Editing a minibinder against an enamine/imine deaminase

The starting design is a helical minibinder of 90 residues, set against an enamine/imine deaminase from Actinomycetes. All structures and binding effects here are computed rather than measured, so they may be mistaken.

Target sequence: MLSETFSAPGAPAPAARYSPVVRRGPLLAVSGQVPFVPGRLDGPVPGFREQARAVFTHLRELLGTAGAAVSDVLMVRIYLAREEDFAAMNELFDEVFGEVAPARTTIWVQLPGGLLIEADVLAVVGA

Starting binder: GAKEELKEGYEYYRGKFEEAKEKGASSESLVTVAAPFELYVAVAKNKYEEEYGDELEELLEKFEEFFDNKEKDEDLLEEILDLFEEMLLN

Predicted complex (target, then binder):
Amino acid sequence: MLSETFSAPGAPAPAARYSPVVRRGPLLAVSGQVPFVPGRLDGPVPGFREQARAVFTHLRELLGTAGAAVSDVLMVRIYLAREEDFAAMNELFDEVFGEVAPARTTIWVQLPGGLLIEADVLAVVGA
Amino acid sequence: GAKEELKEGYEYYRGKFEEAKEKGASSESLVTVAAPFELYVAVAKNKYEEEYGDELEELLEKFEEFFDNKEKDEDLLEEILDLFEEMLLN
């Protein structure tokens, strides 16, 4: 079975040999998304809400490139740098995924370079 | 400098906005433009606070209004883009 791969316009090039999105049969995996800034502006990282909104939007855009929608999402994994961001994360998560209510894991970890959030998704497409 | 760098970002996000309008400007399509643009403006404010801090803060306040509305306001997003461009003309 051959995998299909997809990418988003304006995203930074991968630091290693991996794909932003891989589809194999009905399974679709989106690599961890961090808040990146299309338009090549390099500067101090902003606050949590801006970062989280960008991450969830990056996820939705990448799903769309592979012909999927938020409603196809089975599992979301969320990686947070700070315990204090959990409530804001839940609020923004509900704006995007509240109707779907996918499975979710939230873990607190060190993230590099002032990043406060990363997230990935697993989706099931086509029936 | 600041002006040249931010002008490149303006042109990128203006292009994305015009693409969304051509395809029917749904709330989802407007958010797809606005969320990364908000992040861009927030980074720009941190980087160029001395040059453009007040103007960029005003834009971030307008982004909060944009995201707070259930129906996303195309005219408000265009206003944010117009004000960003106007800022660069100072």

The binder's second helix lies across a target loop, Pro35 to Pro46, and the neighboring target helix, Glu50 to Glu61. Its first helix touches the loop at Pro38 and Leu41, while its third reaches target Arg53. Each design is made from the best so far, called the baseline, and compared with it.

1. Q: Give a verdict on binder Phe67 to Gln: tighter, looser, or the same binding? A: Much looser, the prediction says. Phe67, on the third helix, rests against target Arg53, and with Gln no reliable pose emerges. An aromatic face suits arginine's flat, charged tip, and a polar amide is probably a poor substitute. The start remains the baseline.

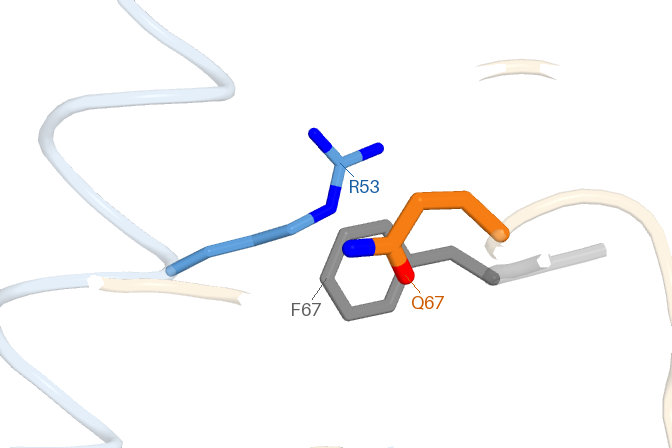
Phe67 to Gln beside target Arg53, with the old side chain gray, the new one orange and target residues blue. Only one of the repeated predictions is pictured each time, with dashes for its possible hydrogen bonds; the text goes by what most predictions agree on, which may be fewer bonds.

2. Q: Could binder Ala42 to Leu boost affinity for the target? A: No, it is predicted to reduce binding sharply. Ala42, on the second helix, sits against target Pro46 and Glu50. The Leu version finds no convincing placement, which suggests too little room for a large side chain. The edit is dropped.

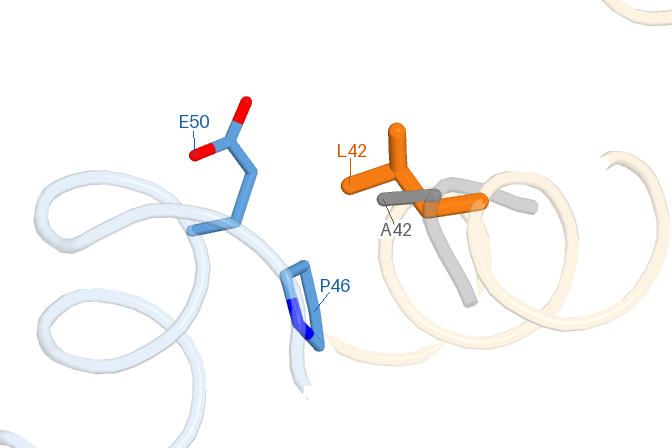
Ala42 to Leu, with target Pro46 and Glu50.

3. Q: What does binder Ala42 to Gly do to binding? A: It strengthens predicted binding. Gly only grazes target Pro44 and Pro46, and binder Val43 loses its contact with Pro46. Lost contacts don't explain a gain, but given the Leu result, even a methyl group may crowd this spot. The Gly42 design becomes the baseline.

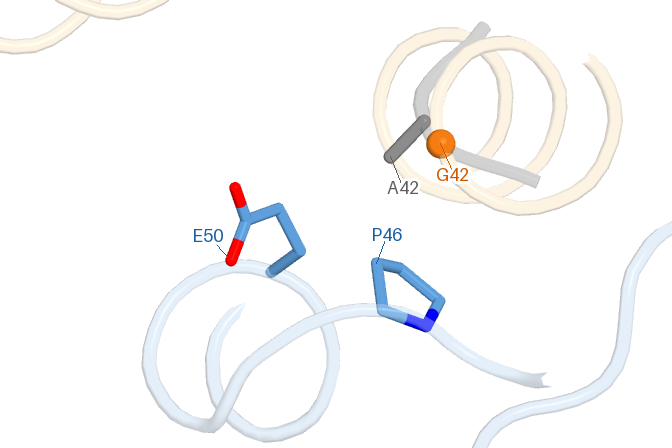
Ala42 to Gly, with target Pro46 and Glu50.

4. Q: Is binding tighter, looser, or the same with binder Lys47 to Arg? A: Far looser, as modelled. Lys47, on the second helix, hydrogen-bonds to the backbone of target Asp42 and lies against that residue. Arg keeps the bond and the positive charge but loses the packing, perhaps because its broad tip fits the loop less well. Lys47 stays.

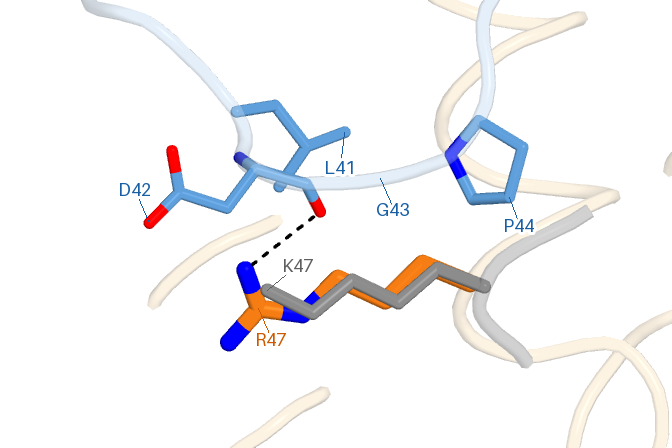
Lys47 to Arg, with target Leu41, Asp42, Gly43 and Pro44.

5. Q: Could binder Ala44 to His improve binding? A: No, a large drop is expected. Ala44, on the second helix, just brushes target Leu41, and with His the complex has no dependable arrangement. So light a contact explains little, though the ring might crowd the loop or the binder's own helices. The baseline is unchanged.

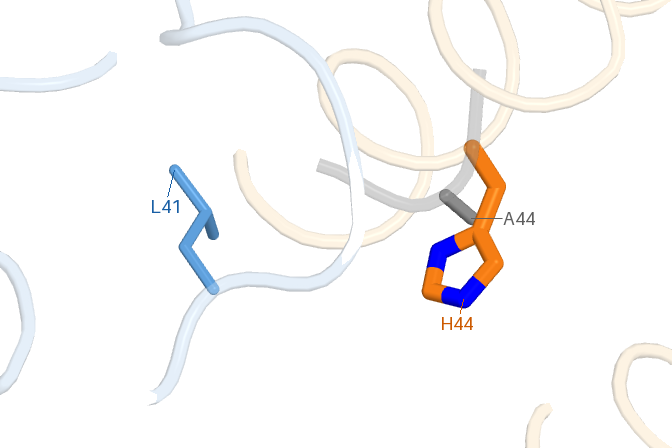
Ala44 to His, with target Leu41.

6. Q: What does binder Phe67 to Ile do to binding? A: It greatly weakens computed binding. The ring against target Arg53 gives way to a branched aliphatic group, and the binder has no well-defined position. Ile is hydrophobic too, so greasiness alone seems insufficient here. Phe67 is kept.

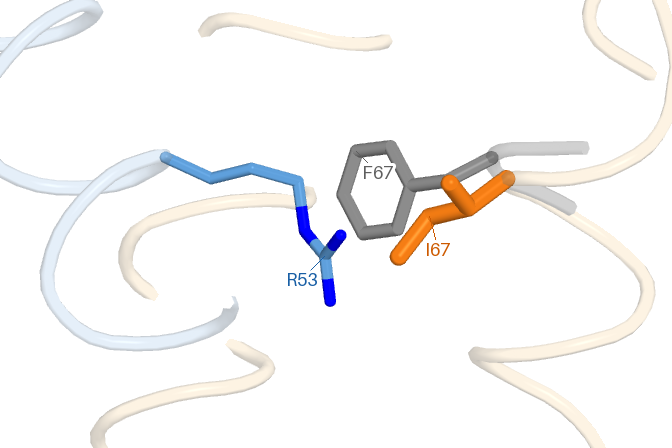
Phe67 to Ile, with target Arg53.

7. Q: Give a verdict on binder Leu39 to Tyr: tighter, looser, or the same? A: Tighter, by prediction. Leu39, midway along the second helix, nestles between the target's loop (Pro35, Phe36, Val37, Pro46) and helix (Glu50, Gln51, Ala54). Tyr touches the same residues, so the gain plausibly comes from a broad ring filling this largely nonpolar pocket more fully. The new baseline carries Tyr39 and Gly42.

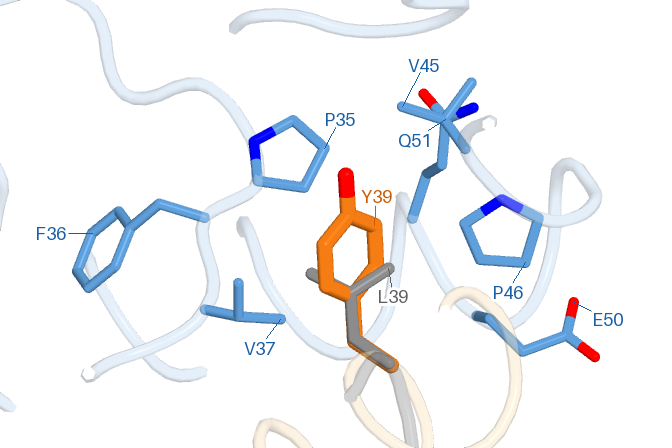
Leu39 to Tyr, among target Pro35, Phe36, Val37, Val45, Pro46, Glu50 and Gln51.

8. Q: Could binder Leu6 to Val, together with Glu64 to Gln, boost affinity? A: No, the pair is predicted to cut it steeply. Leu6, on the first helix, contacts target Leu41. Glu64, on the third, forms a salt bridge with target Arg53 while sitting near the like-charged Glu50. The variant yields no trustworthy pose. Shorter reach at Val6 or the missing charge at Gln64 could be responsible, but their effects can't be separated. Neither is carried forward.

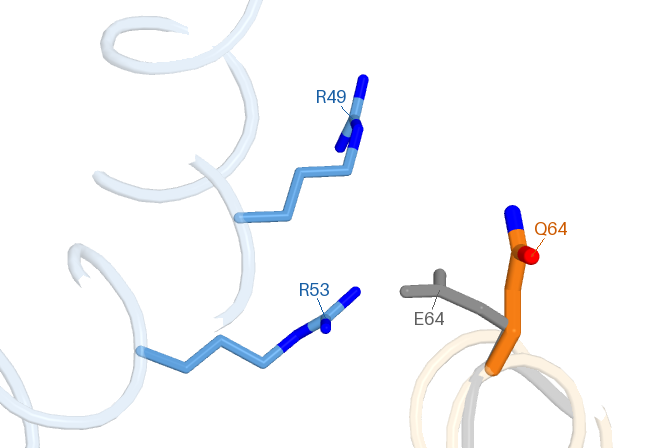
Glu64 to Gln, laid onto the earlier design's pose, with target Arg49 and Arg53.

9. Q: What do binder Tyr39 to Ile and Asn46 to Leu jointly do to binding? A: They weaken it severely in the prediction. Tyr39 occupies the pocket, and Asn46, farther along the second helix, hydrogen-bonds to the backbone of target Pro44 and Val45. No clear binding arrangement survives. Ile lacks the ring and Leu's side chain cannot hydrogen-bond, so either or both may be at fault. The baseline holds.

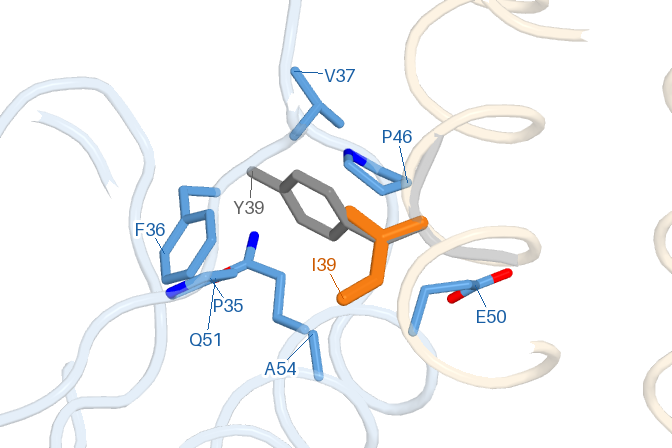
Tyr39 to Ile, laid onto the earlier design's pose, among target Pro35, Phe36, Val37, Pro46, Glu50, Gln51 and Ala54.

10. Q: Tighter, looser, or the same with binder Asn46 to Tyr? A: Much looser, as computed. Asn's short amide bonds to the backbone of target Pro44 and Val45, whereas Tyr leaves the binder's placement uncertain. Its hydroxyl sits beyond a bulky ring, probably too far out to make those bonds. Asn46 stays.

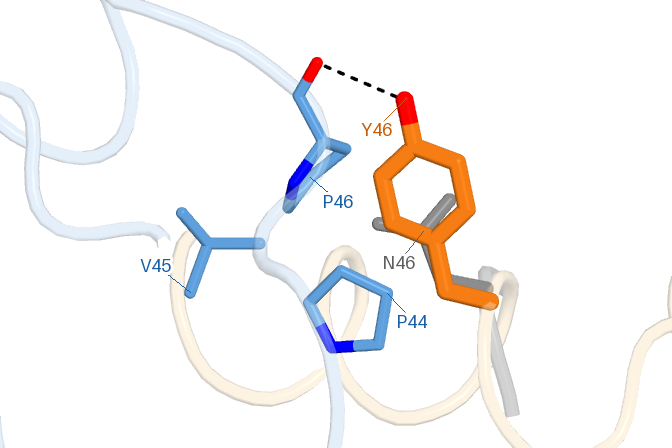
Asn46 to Tyr, with target Pro44, Val45 and Pro46.

11. Q: Could binder Ala35 to Val strengthen binding? A: No, predicted binding falls a long way. Val, like Ala, touches target Arg53 and Thr57 from the second helix, but contacts shift elsewhere. Binder Tyr12 and Tyr13 leave target Pro38, and binder Glu28 stops packing against target Arg60. Meanwhile binder Tyr12 and Tyr40 pick up target Arg40, and binder Lys47 meets target Leu41. The extra bulk appears to nudge the binder out of position. Ala35 is retained.

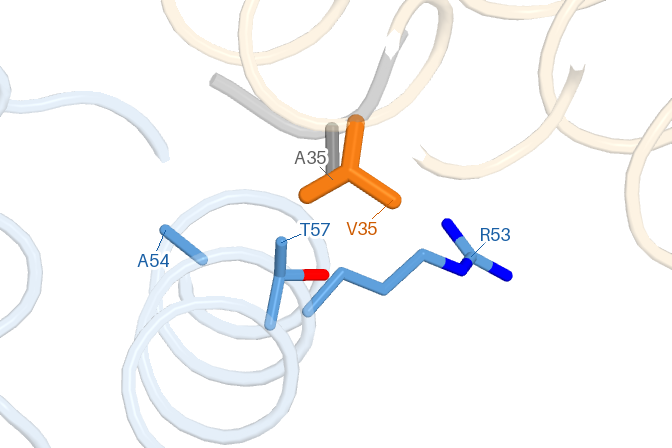
Ala35 to Val, with target Arg53, Ala54 and Thr57.

12. Q: What does binder Asn46 to Gln do to binding? A: It weakens modelled binding by a wide margin. Gln still touches target Pro44, but the hydrogen bonds to the backbone of Pro44 and Val45 disappear. The amide is the same, only one carbon farther out, so exact reach seems to matter. The edit is discarded.

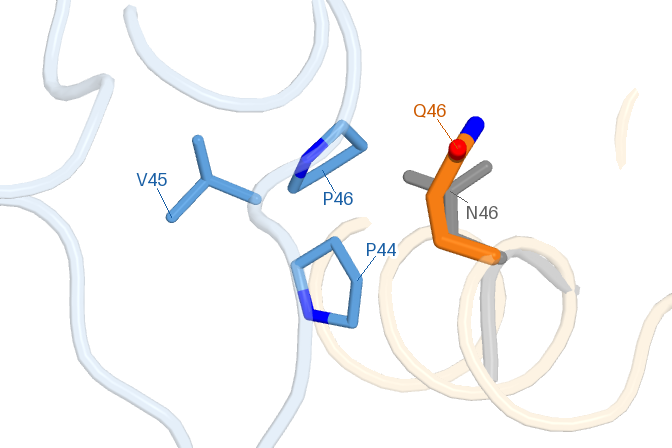
Asn46 to Gln, with target Pro44, Val45 and Pro46.

13. Q: Give a verdict on binder Ala35 to Leu: tighter, looser, or the same? A: Far looser, according to the prediction. Where Ala fits against target Arg53 and Thr57, Leu produces no credible pose. Together with the Val result, this suggests the two helices pass too closely for much more than a methyl group. The baseline keeps Ala35.

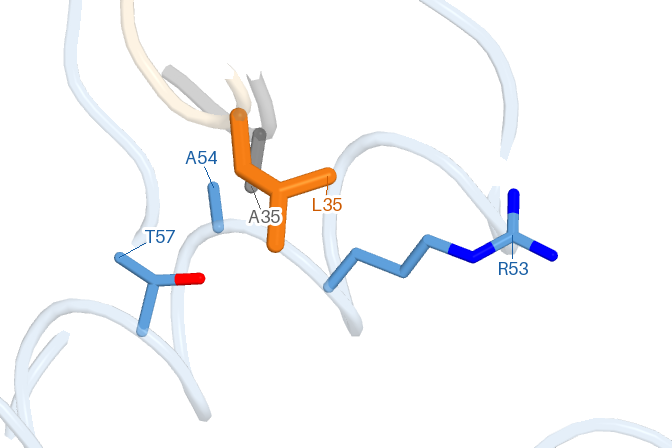
Ala35 to Leu, with target Arg53, Ala54 and Thr57.

14. Q: Could binder Tyr13 to Phe, along with Phe84 to Tyr, boost affinity? A: Yes, the pair is predicted to boost it. On the first helix, Phe13 rests on target Pro38 as Tyr did. Position 84, on the fourth, makes no lasting target contact either way. Binder Pro36 newly meets target Thr57 and His58, and binder Tyr40 reaches target Pro38. The binder may be settling more snugly, though neither edit can be credited alone. Both join the baseline.

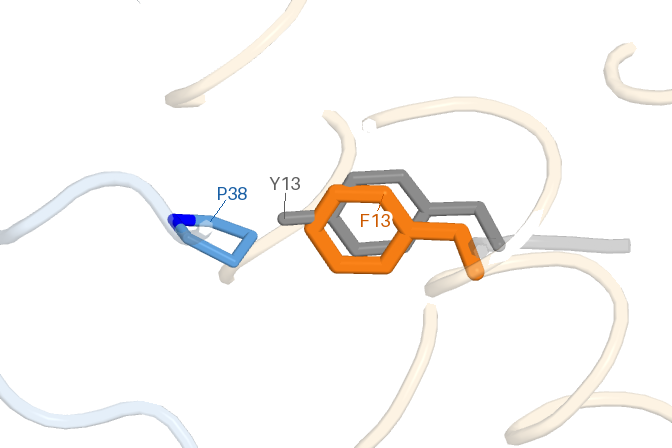
Tyr13 to Phe, with target Pro38.

15. Q: What does binder Phe67 to Met do to binding? A: It is expected to weaken binding greatly. Met still lies against target Arg53, while binder Leu6 gains contact with target Leu41 and binder Val43 loses target Val37. Gln, Ile and Met all lack an aromatic ring, which points to that flat face as Arg53's preferred partner. Phe67 remains.

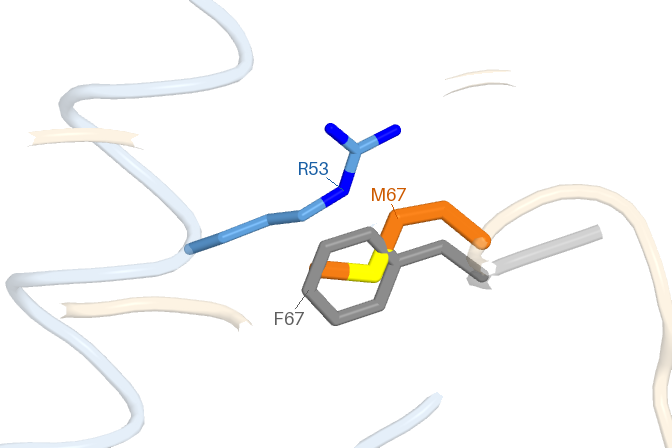
Phe67 to Met, with target Arg53.

16. Q: Is binding tighter, looser, or the same with binder Tyr39 to Met? A: Much looser, as predicted. Met stays in the pocket and adds target Val45 but loses Phe36. Binder Pro36 trades target Thr57 and His58 for Pro38, and binder Glu8 loses its salt bridge to target Arg40. A slim, flexible chain probably braces the pocket less well than the ring. Tyr39 is kept.

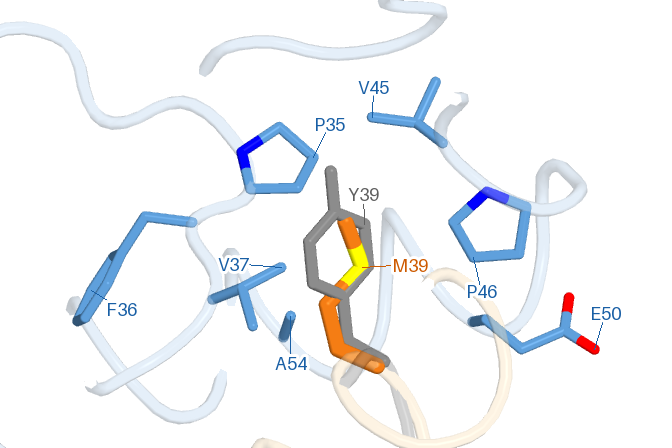
Tyr39 to Met, among target Pro35, Phe36, Val37, Val45, Pro46, Glu50 and Ala54.

The best overall is design 14, which combines Ala42 to Gly, Leu39 to Tyr, Tyr13 to Phe and Phe84 to Tyr. It has a confidently modelled interface and is predicted to bind far better than the start.

Final binder: GAKEELKEGYEYFRGKFEEAKEKGASSESLVTVAAPFEYYVGVAKNKYEEEYGDELEELLEKFEEFFDNKEKDEDLLEEILDLYEEMLLN

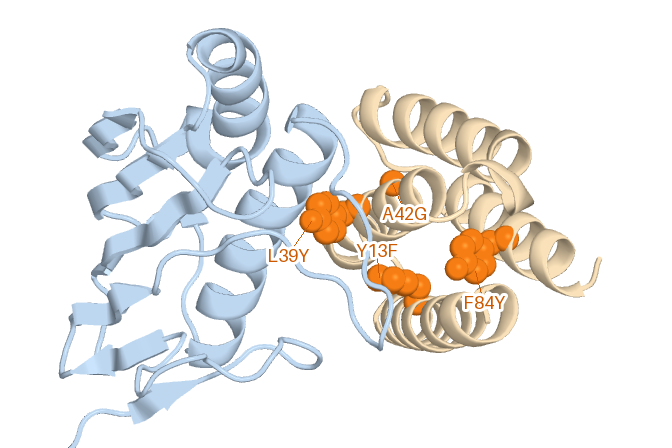
The final complex, with the target pale blue, the binder pale orange and side chains that differ from the start as orange spheres.

So what does this target want? The predictions favor a binder helix with a large aromatic side chain in the pocket between the target's loop and helix, and very small residues nearby. In binder positions, that means Tyr39, with Gly42, Ala35 and Ala44 around it. They also favor Asn46 and Lys47 for hydrogen bonds to the target loop's backbone, and aromatic Phe67 against target Arg53.

Supporting contacts in the final model include binder Tyr12, Phe13 and Tyr40 around target Pro38, and binder Val43 against target Val37 and Leu41. Binder Glu8, Glu28 and Glu38 pair with target Arg40, Arg60 and Arg53, respectively, though none of these supporting residues was tested alone.

The predictions argue against adding bulk at binder positions 35, 42 or 44, and against giving up the rings at 39 or 67. They also warn against assuming that similar residues are interchangeable: Gln for Asn46 and Arg for Lys47 each bring a large predicted loss.